# Side-chain changes in a nanobody designed against a CopC domain protein

The target was a CopC domain-containing protein from Beijerinckiaceae, possibly a single domain of it: MKHASLLIAATGLASFLVSTQAFAHAFLNHAEPGVGTIVNASPPELQLTFTEDIVAAFSGASAVTAGGAPVPTGKAVVGPANTLHLRLAHALKPGTYVVSWHVVSVDTHHTQGTYKFTIAP

The starting binder was a nanobody (VHH): QLQLVESGGGLVQAGGSLRLSCTASGSAAAMGWFRQGPGKEREFVAYILRIDGITYYADSVKGRFTISRDNAKNTLYLQMNSLKSEDTAVYYCAALNFSGGKPKEVWGKGTRVTVSS

Folding the sequences together gives this model.
């Protein structure tokens, strides 16, 4: 019984590896500060981690205050683990921020979205 | 090797229009326009995907610029209307080309656009 279950698992794993090459859209998996979270201090950068590899030149992010004023940042840089890094020019004041992102996955699919986070007083 | 050649840059009065072209030596999975203004980092302007034709625009050009392509000619266009002095930049065509199963960025040499007041 245990040996038969092991063989089934190995066969299933190989099939998944072949089928996962082709066509996933990149979605936002994790952000720092996190989606919808309240944090006590401004970070030095925003980090957005995606479910697929993304193409740096065709991918980016930006932030605005709740009032719509642009948050000054450096150019978005793609780092390890499918992560966009967006350096903040200045520490963020307390308030809610809207992050907009757009990415092109290595499968050449476009996705985009927005999220918010809050810096507590 | 995929090669990209931009054309159509020039001097134009504020409020005017200009159309940029980028001819590719072959088909590409995605093509886009980027620009670098004086003393600035290169910034995204617009891109278009071949597979589904989705377009995406930077907020600063939305409603004024239109990206399009002619797949038979492997040519990308940027129609720029209602031009402003802040649109002054070198405009670069970029494309995604596959190599070894991964897309690679290919860049043109750029075409200069100057918007005078």
């Amino acid at each position: 019984m245990k040996h038969a279950s092991l063989l089934i698992a190995a066969t299933g794993l190989a099939s998944f590896l072949v089928s996962t090459q082709a066509f996933a859209h990149a979605f936002l998996n994790h952000a720092e500060p996190g989606v919808g979270t309240i944090v006590n201090a401004s970070p030095p950068e925003l980090q957005l981690t995606f479910t697929e590899d993304i193409v740096a030149a065709f991918s980016g992010a930006s932030a605005v205050t709740a009032g719509g004023a642009p948050v000054p940042t450096g150019k978005a840089v793609v780092g390890p683990a499918n992560t966009l890094h967006l350096r903040l020019a200045h520490a963020l004041k307390p308030g809610t921020y809207v992050v907009s992102w757009h990415v092109v996955s290595v499968d050449t699919h476009h996705t985009q979205g927005t999220y918010k986070f809050t810096i507590a007083p | 090797q995929l090669q990209l050649v931009e054309s159509g840059g020039g001097l134009v009065q504020a409020g005017g229009s200009l159309r940029l072209s980028c001819t590719a030596s072959g088909s590409a999975a995605a093509m886009g326009w980027f620009r670098q203004g004086p003393g600035k980092e290169r910034e995204f302007v617009a891109y278009i995907l071949r597979i589904d034709g989705i377009t995406y625009y930077a907020d600063s050009v939305k409603g004024r610029f239109t990206i399009s392509r002619d797949n038979a000619k492997n040519t990308l266009y940027l129609q720029m209307n209602s031009l402003k002095s802040e649109d002054t930049a070198v405009y670069y065509c970029a494309a995604l080309n596959f190599s070894g199963g991964k897309p690679k960025e290919v860049w043109g040499k750029g075409t200069r656009v100057t918007v005078s007041s």

Residues are numbered sequentially along each chain, without an antibody scheme. The target site combined loop residues, including Val55, Ala57, Phe58 and Val106, with a strand surface bearing His102, Val104, Thr108, His109 and His110. All structures and binding effects were computed, and experiments might show otherwise. Each mutant was made from and compared with the current lead, initially the starting nanobody.

## A29L/L96F/F98W

Binder Ala29 and Phe98 lay against target Thr108, and Leu96 against target Val55 and Phe58. Enlarging all three was disfavored by the calculation. No reliable binding pose emerged, possibly because the added bulk crowded the interface.

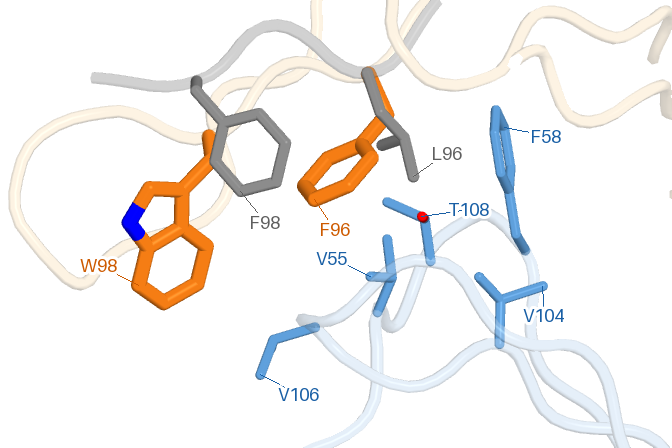
L96F/F98W with target Val55, Phe58 and Thr108; old side chains are gray, new ones orange and target residues blue. Throughout, dashed lines are the polar contacts of just the one model drawn; a bond that most other predictions lack is treated as absent in the text.

## F98R

Arginine replaced binder Phe98, whose ring rested on target Thr108. The change was predicted to be beneficial, and the mutant became the current lead. Arg98 kept that contact and hydrogen-bonded to the backbone of target Val106. Its long chain and polar tip probably suited a spot offering both a packing surface and exposed backbone.

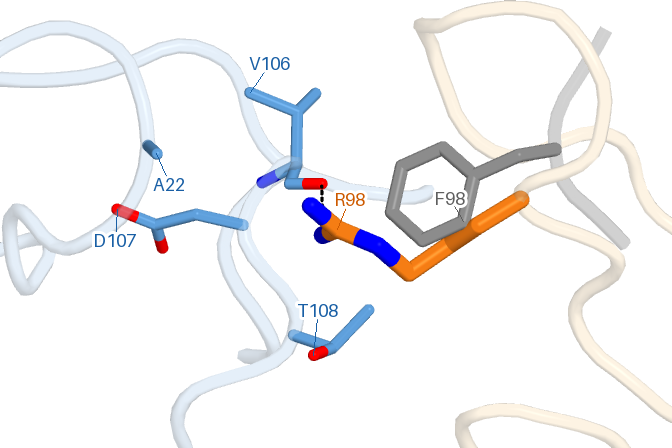
F98R with target Val106, Asp107 and Thr108.

## I54S/K102R/E105V

Binder Ile54 touched target His110, Lys102 grazed target Asp53, and Glu105 contacted target Val55 and Ala57, hydrogen-bonding to the latter's backbone. The mutant was predicted to be deleterious. Arg102 formed a salt bridge with Asp53 and Val105 met target Ala57 and Phe58, but Ser54 had no lasting contact. The gains apparently did not offset the lost interactions.

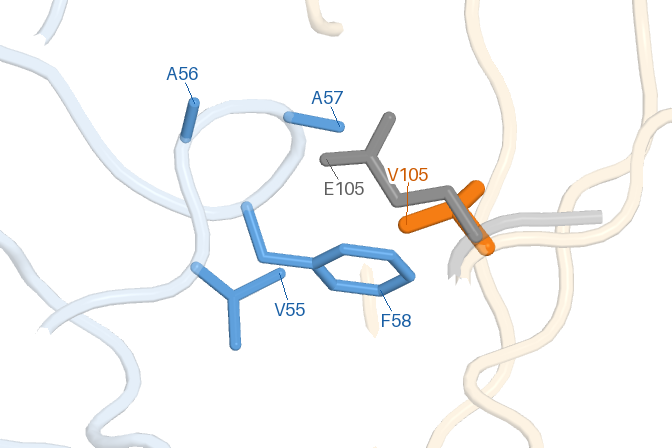
E105V with target Val55, Ala57 and Phe58.

## Y56W/A94W

Tryptophans replaced binder Tyr56, which covered target His102, His110 and Gln112, and Ala94, which adjoined target Phe58. The calculation strongly disfavored the pair. The binder could not be placed with confidence, suggesting that at least one large ring did not fit.

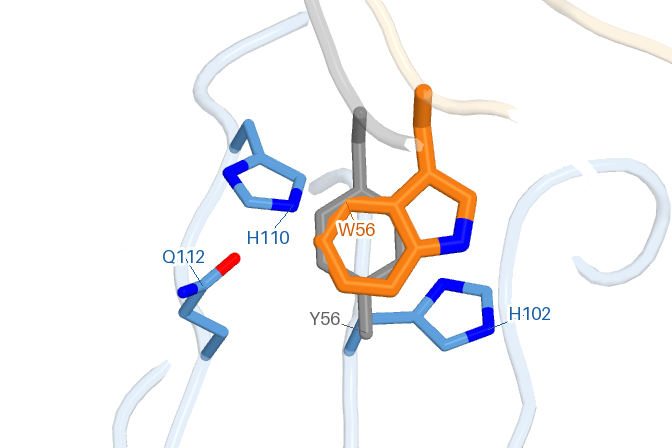
Y56W with target His102, His110 and Gln112.

## Y56V/L96K/P103T

Binder Tyr56 lay on the target strands, Leu96 on target Val55 and Phe58, and Pro103 on target Val106. Replacing them was predicted to be severely damaging, and no dependable pose resulted. Loss of the aromatic ring and a charge facing nonpolar residues were both plausible causes.

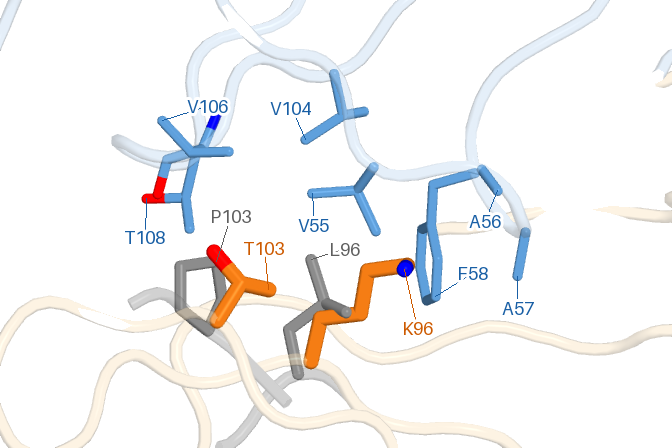
L96K/P103T, overlaid on the current lead's pose, with target Val55, Phe58 and Val106.

## Y56Q/R98A

This mutant altered binder Tyr56, on the target strands, and Arg98, which engaged target Val106 and Thr108. It was predicted to be highly deleterious. Gln56 reached only target His102, while Ala98 lost the hydrogen bond and scarcely met Thr108. Either loss could have contributed.

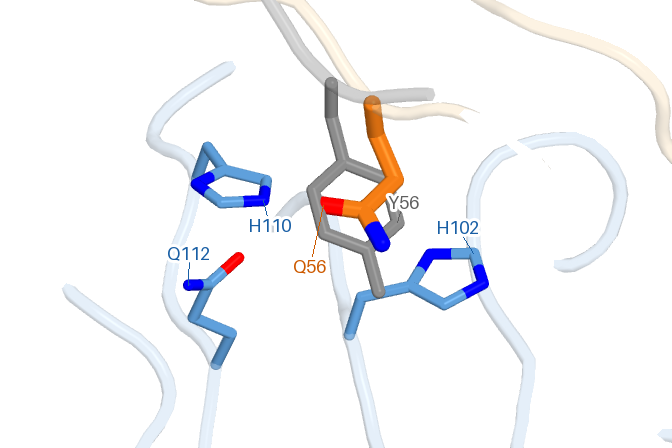
Y56Q with target His102, His110 and Gln112.

## Y47Q/A95Y/L96V

Binder Tyr47 contacted target Phe58, Val104 and His110 and hydrogen-bonded to His102 and His110. Binder Ala95 had no consistent partner, and Leu96 touched target Val55 and Phe58. The combination was strongly disfavored by the calculation. With no trustworthy pose, contacts could not identify the cause.

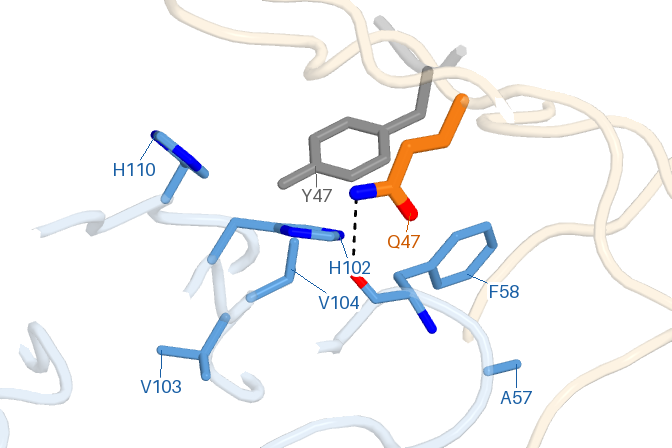
Y47Q with target Phe58, His102, Val104 and His110.

## S99I/E105T

Binder Ser99 made no stable contact, whereas Glu105 touched target Val55 and hydrogen-bonded to target Ala57. The changes were predicted to be neutral and were not retained. Ile99 also found no partner, and Thr105 rested on Ala57 without the hydrogen bond, which therefore seemed dispensable.

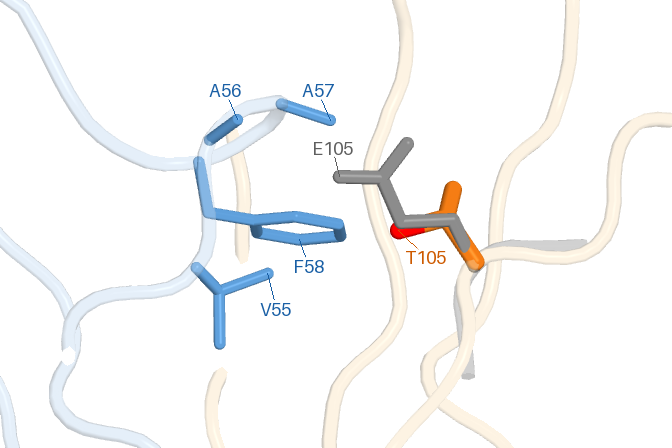
E105T with target Val55, Ala57 and Phe58.

## I54S

Binder Ile54, which leaned on target His110, was changed to serine alone. This was predicted to be damaging. Ser54 made no persistent contact, and binder Arg98 no longer rested on target Thr108. In this background, serine was probably too short to replace the isoleucine's packing.

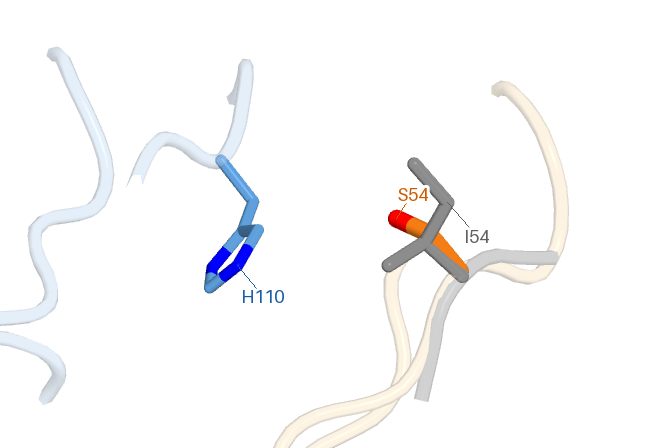
I54S with target His110.

## E105V

Valine alone replaced binder Glu105, the partner of target Val55 and Ala57. The change was predicted to be tolerated, without clear gain, so the current lead stood. Val105 touched target Phe58, while binder Phe34 and Ala94 lost that contact, suggesting a roughly even trade. The two single changes implicated I54S in the earlier I54S/K102R/E105V result, although K102R was not isolated.

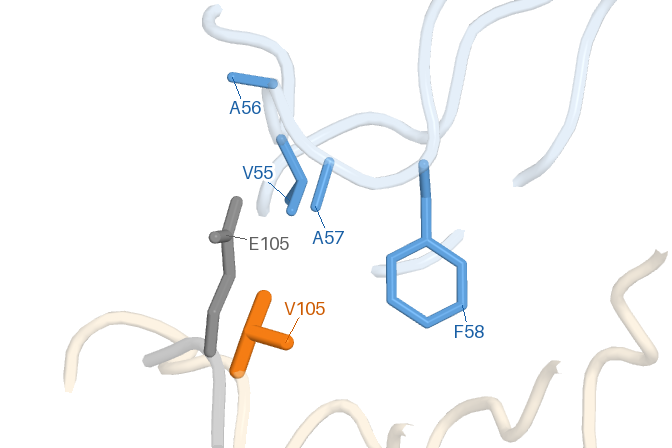
E105V with target Val55, Ala57 and Phe58.

## G32W

Tryptophan replaced binder Gly32, which only brushed target Phe58. The calculation strongly disfavored this change. Trp32 reached target Phe58 and Val104, but the pose shifted, separating binder Ala29, Phe34 and Tyr47 from target Thr108, Ala57 and Phe58, respectively. The ring probably acted as a wedge where there was little room.

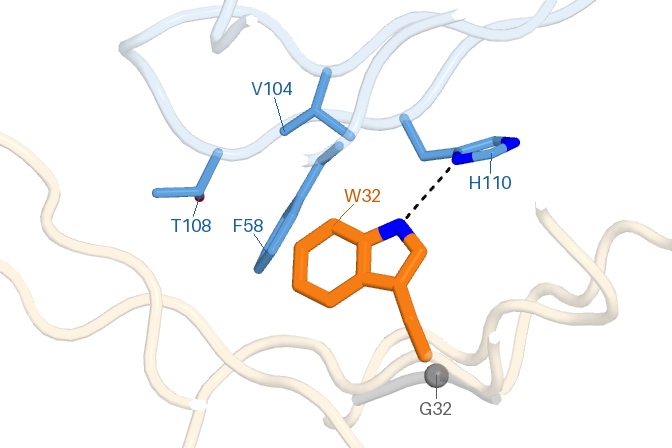
G32W with target Phe58, Val104, Thr108 and His110, the earlier binder overlaid on the new pose.

## A30I/Y47M/I54S

Binder Ala30 touched target Phe58, Tyr47 spanned target Phe58, His102, Val104 and His110, and Ile54 also met His110. The mutant was predicted to be advantageous and became the current lead. Ile30 bridged Phe58 and Val104, Met47 lay on Val104 and His110 without the tyrosine's hydrogen bonds, and Ser54 lacked a stable partner. Since I54S alone had been unfavorable, better nonpolar fit at position 30, 47 or both was the likelier source of the gain.

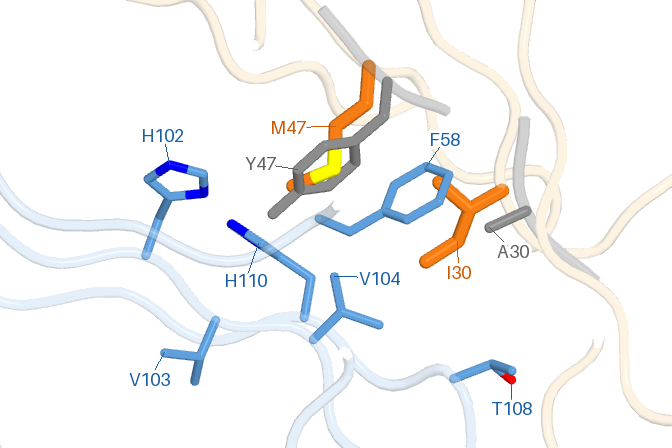
A30I/Y47M with target Phe58, His102, Val104 and His110.

## N97V/R98F/E105T

Binder Asn97 grazed target Thr108, and Glu105 touched target Val55. Binder Arg98 engaged target Val106 and Thr108 and now formed a salt bridge with target Asp107. Changing all three was predicted to be deleterious. Val97 had no regular contact, Thr105 met target Ala57, and Phe98 kept only Thr108. Loss of the arginine's polar interactions was a likely reason, consistent with F98R.

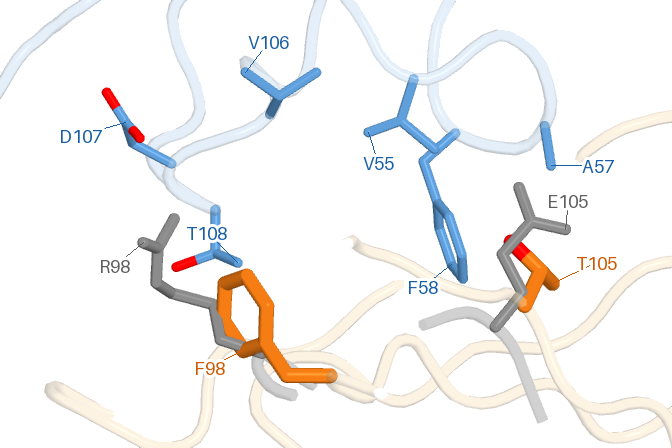
R98F/E105T with target Ala57, Val106, Asp107 and Thr108.

## M47V/Y56L/P103I

Binder Met47 rested on target Val104 and His110, Tyr56 on target His102, His110 and Gln112, and Pro103 on target Val55 and Val106. The mutant was strongly disfavored by the calculation. Leu56 kept the tyrosine's partners, but Val47 touched only target Phe58 and Ile103 only Val106. Binder Arg98 also lost its salt bridge. Valine may have been too short to reach the strands, though its effect was not isolated.

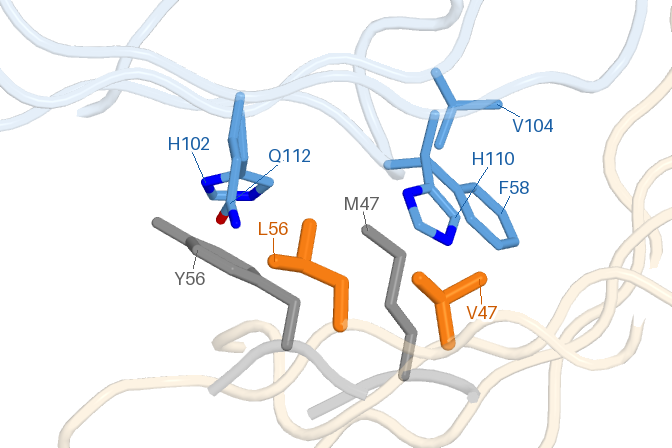
M47V/Y56L with target Phe58, His102, Val104, His110 and Gln112.

## L49S/E105V

Binder Leu49 contacted target His110, and Glu105 contacted target Val55. The calculation favored this mutant, which became the current lead. Ser49 hardly touched His110, but binder Ser54 now hydrogen-bonded to it. Binder Val105 and Met47 met target Phe58, and Ile30 gained target Thr108. The smaller residue at 49 may have let its neighbors settle, or E105V, neutral earlier, may have suited this background better.

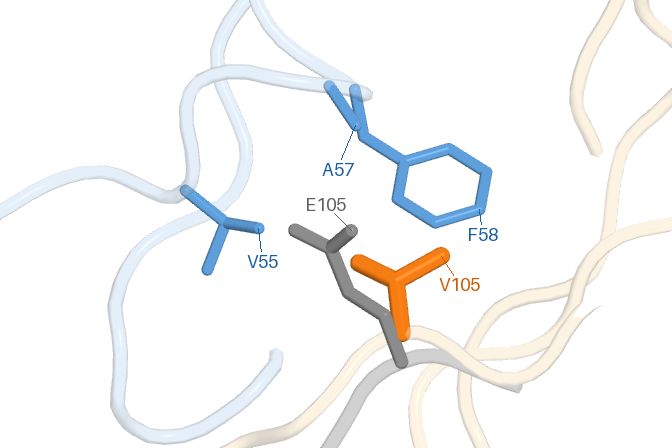
E105V with target Val55, Ala57 and Phe58.

## M47Y/R98I

Binder Met47 now lay on target Phe58, Val104 and His110, and Arg98 on target Thr108 alone. Replacing both was predicted to be severely damaging. Tyr47 kept the methionine's partners and added target His102, while Ile98 still touched Thr108. Binder Ala29 took over from Ile30 at Thr108, but the contacts did not explain so large a decline.

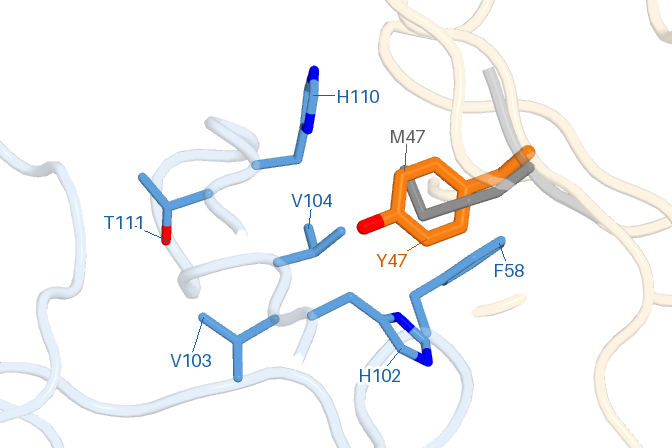
M47Y with target Phe58, His102, Val104 and His110.

## I30S/L96D

Binder Ile30 contacted target Phe58, Val104 and Thr108, and Leu96 contacted target Val55 and Thr108. The pair of changes was predicted to be highly deleterious, and no credible pose was found. Serine and charged aspartate were probably poor partners for this largely nonpolar patch, since burying them means stripping away bound water.

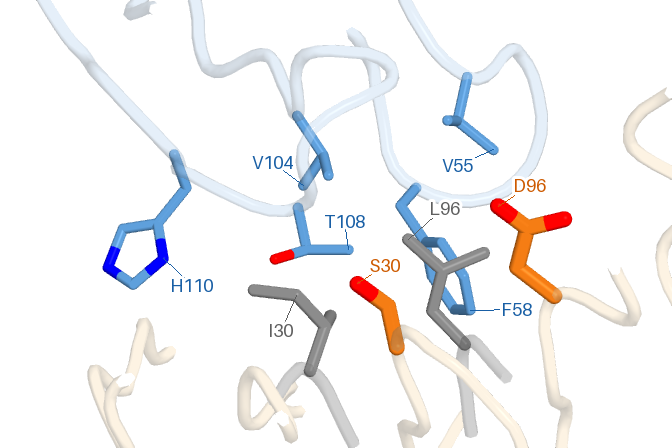
I30S/L96D with target Val55, Phe58, Val104 and Thr108.

## The final design and the target's preferences

The best design carried A30I/Y47M/L49S/I54S/F98R/E105V. It had a confidently modelled interface and was strongly favored by the calculation over the starting nanobody.

Its sequence was: QLQLVESGGGLVQAGGSLRLSCTASGSAAIMGWFRQGPGKEREFVAMISRIDGSTYYADSVKGRFTISRDNAKNTLYLQMNSLKSEDTAVYYCAALNRSGGKPKVVWGKGTRVTVSS

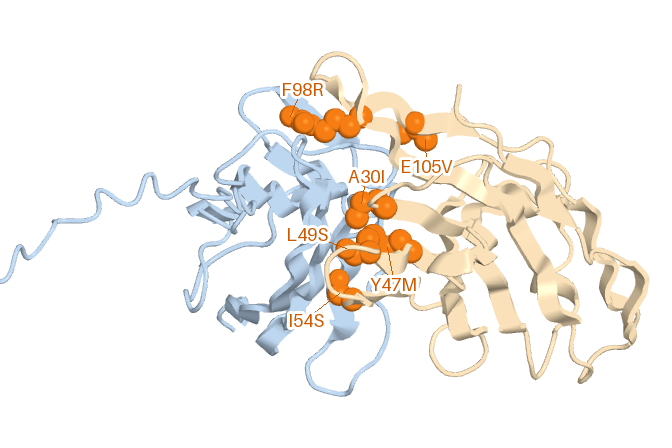
The final complex, with the target pale blue, the binder pale orange and side chains that differ from the start as orange spheres.

The predictions favored nonpolar coverage of target Phe58 and its surroundings. Binder Ile30, Phe34, Met47 and Val105 gathered around that ring, while Leu96 and Pro103 covered target Val55. On the strands, binder Phe44 and Tyr56 supplied aromatic packing against target His102. Polar residues suited particular spots: binder Ser54 hydrogen-bonded to target His110, and Asp59 to target Ser62. Binder Arg98, beside target Thr108, was the only change predicted to be beneficial on its own, although its polar contacts did not persist in the final model.

The predictions argued against a bulky residue at binder position 32 and against serine at 54 without the accompanying changes. Every mutant that replaced binder Tyr56, Leu96 or Arg98 was also disfavored. Those replacements always came with others, but the pattern favored keeping tyrosine at 56, leucine at 96 and arginine at 98, and avoiding buried charge on the target's nonpolar patch.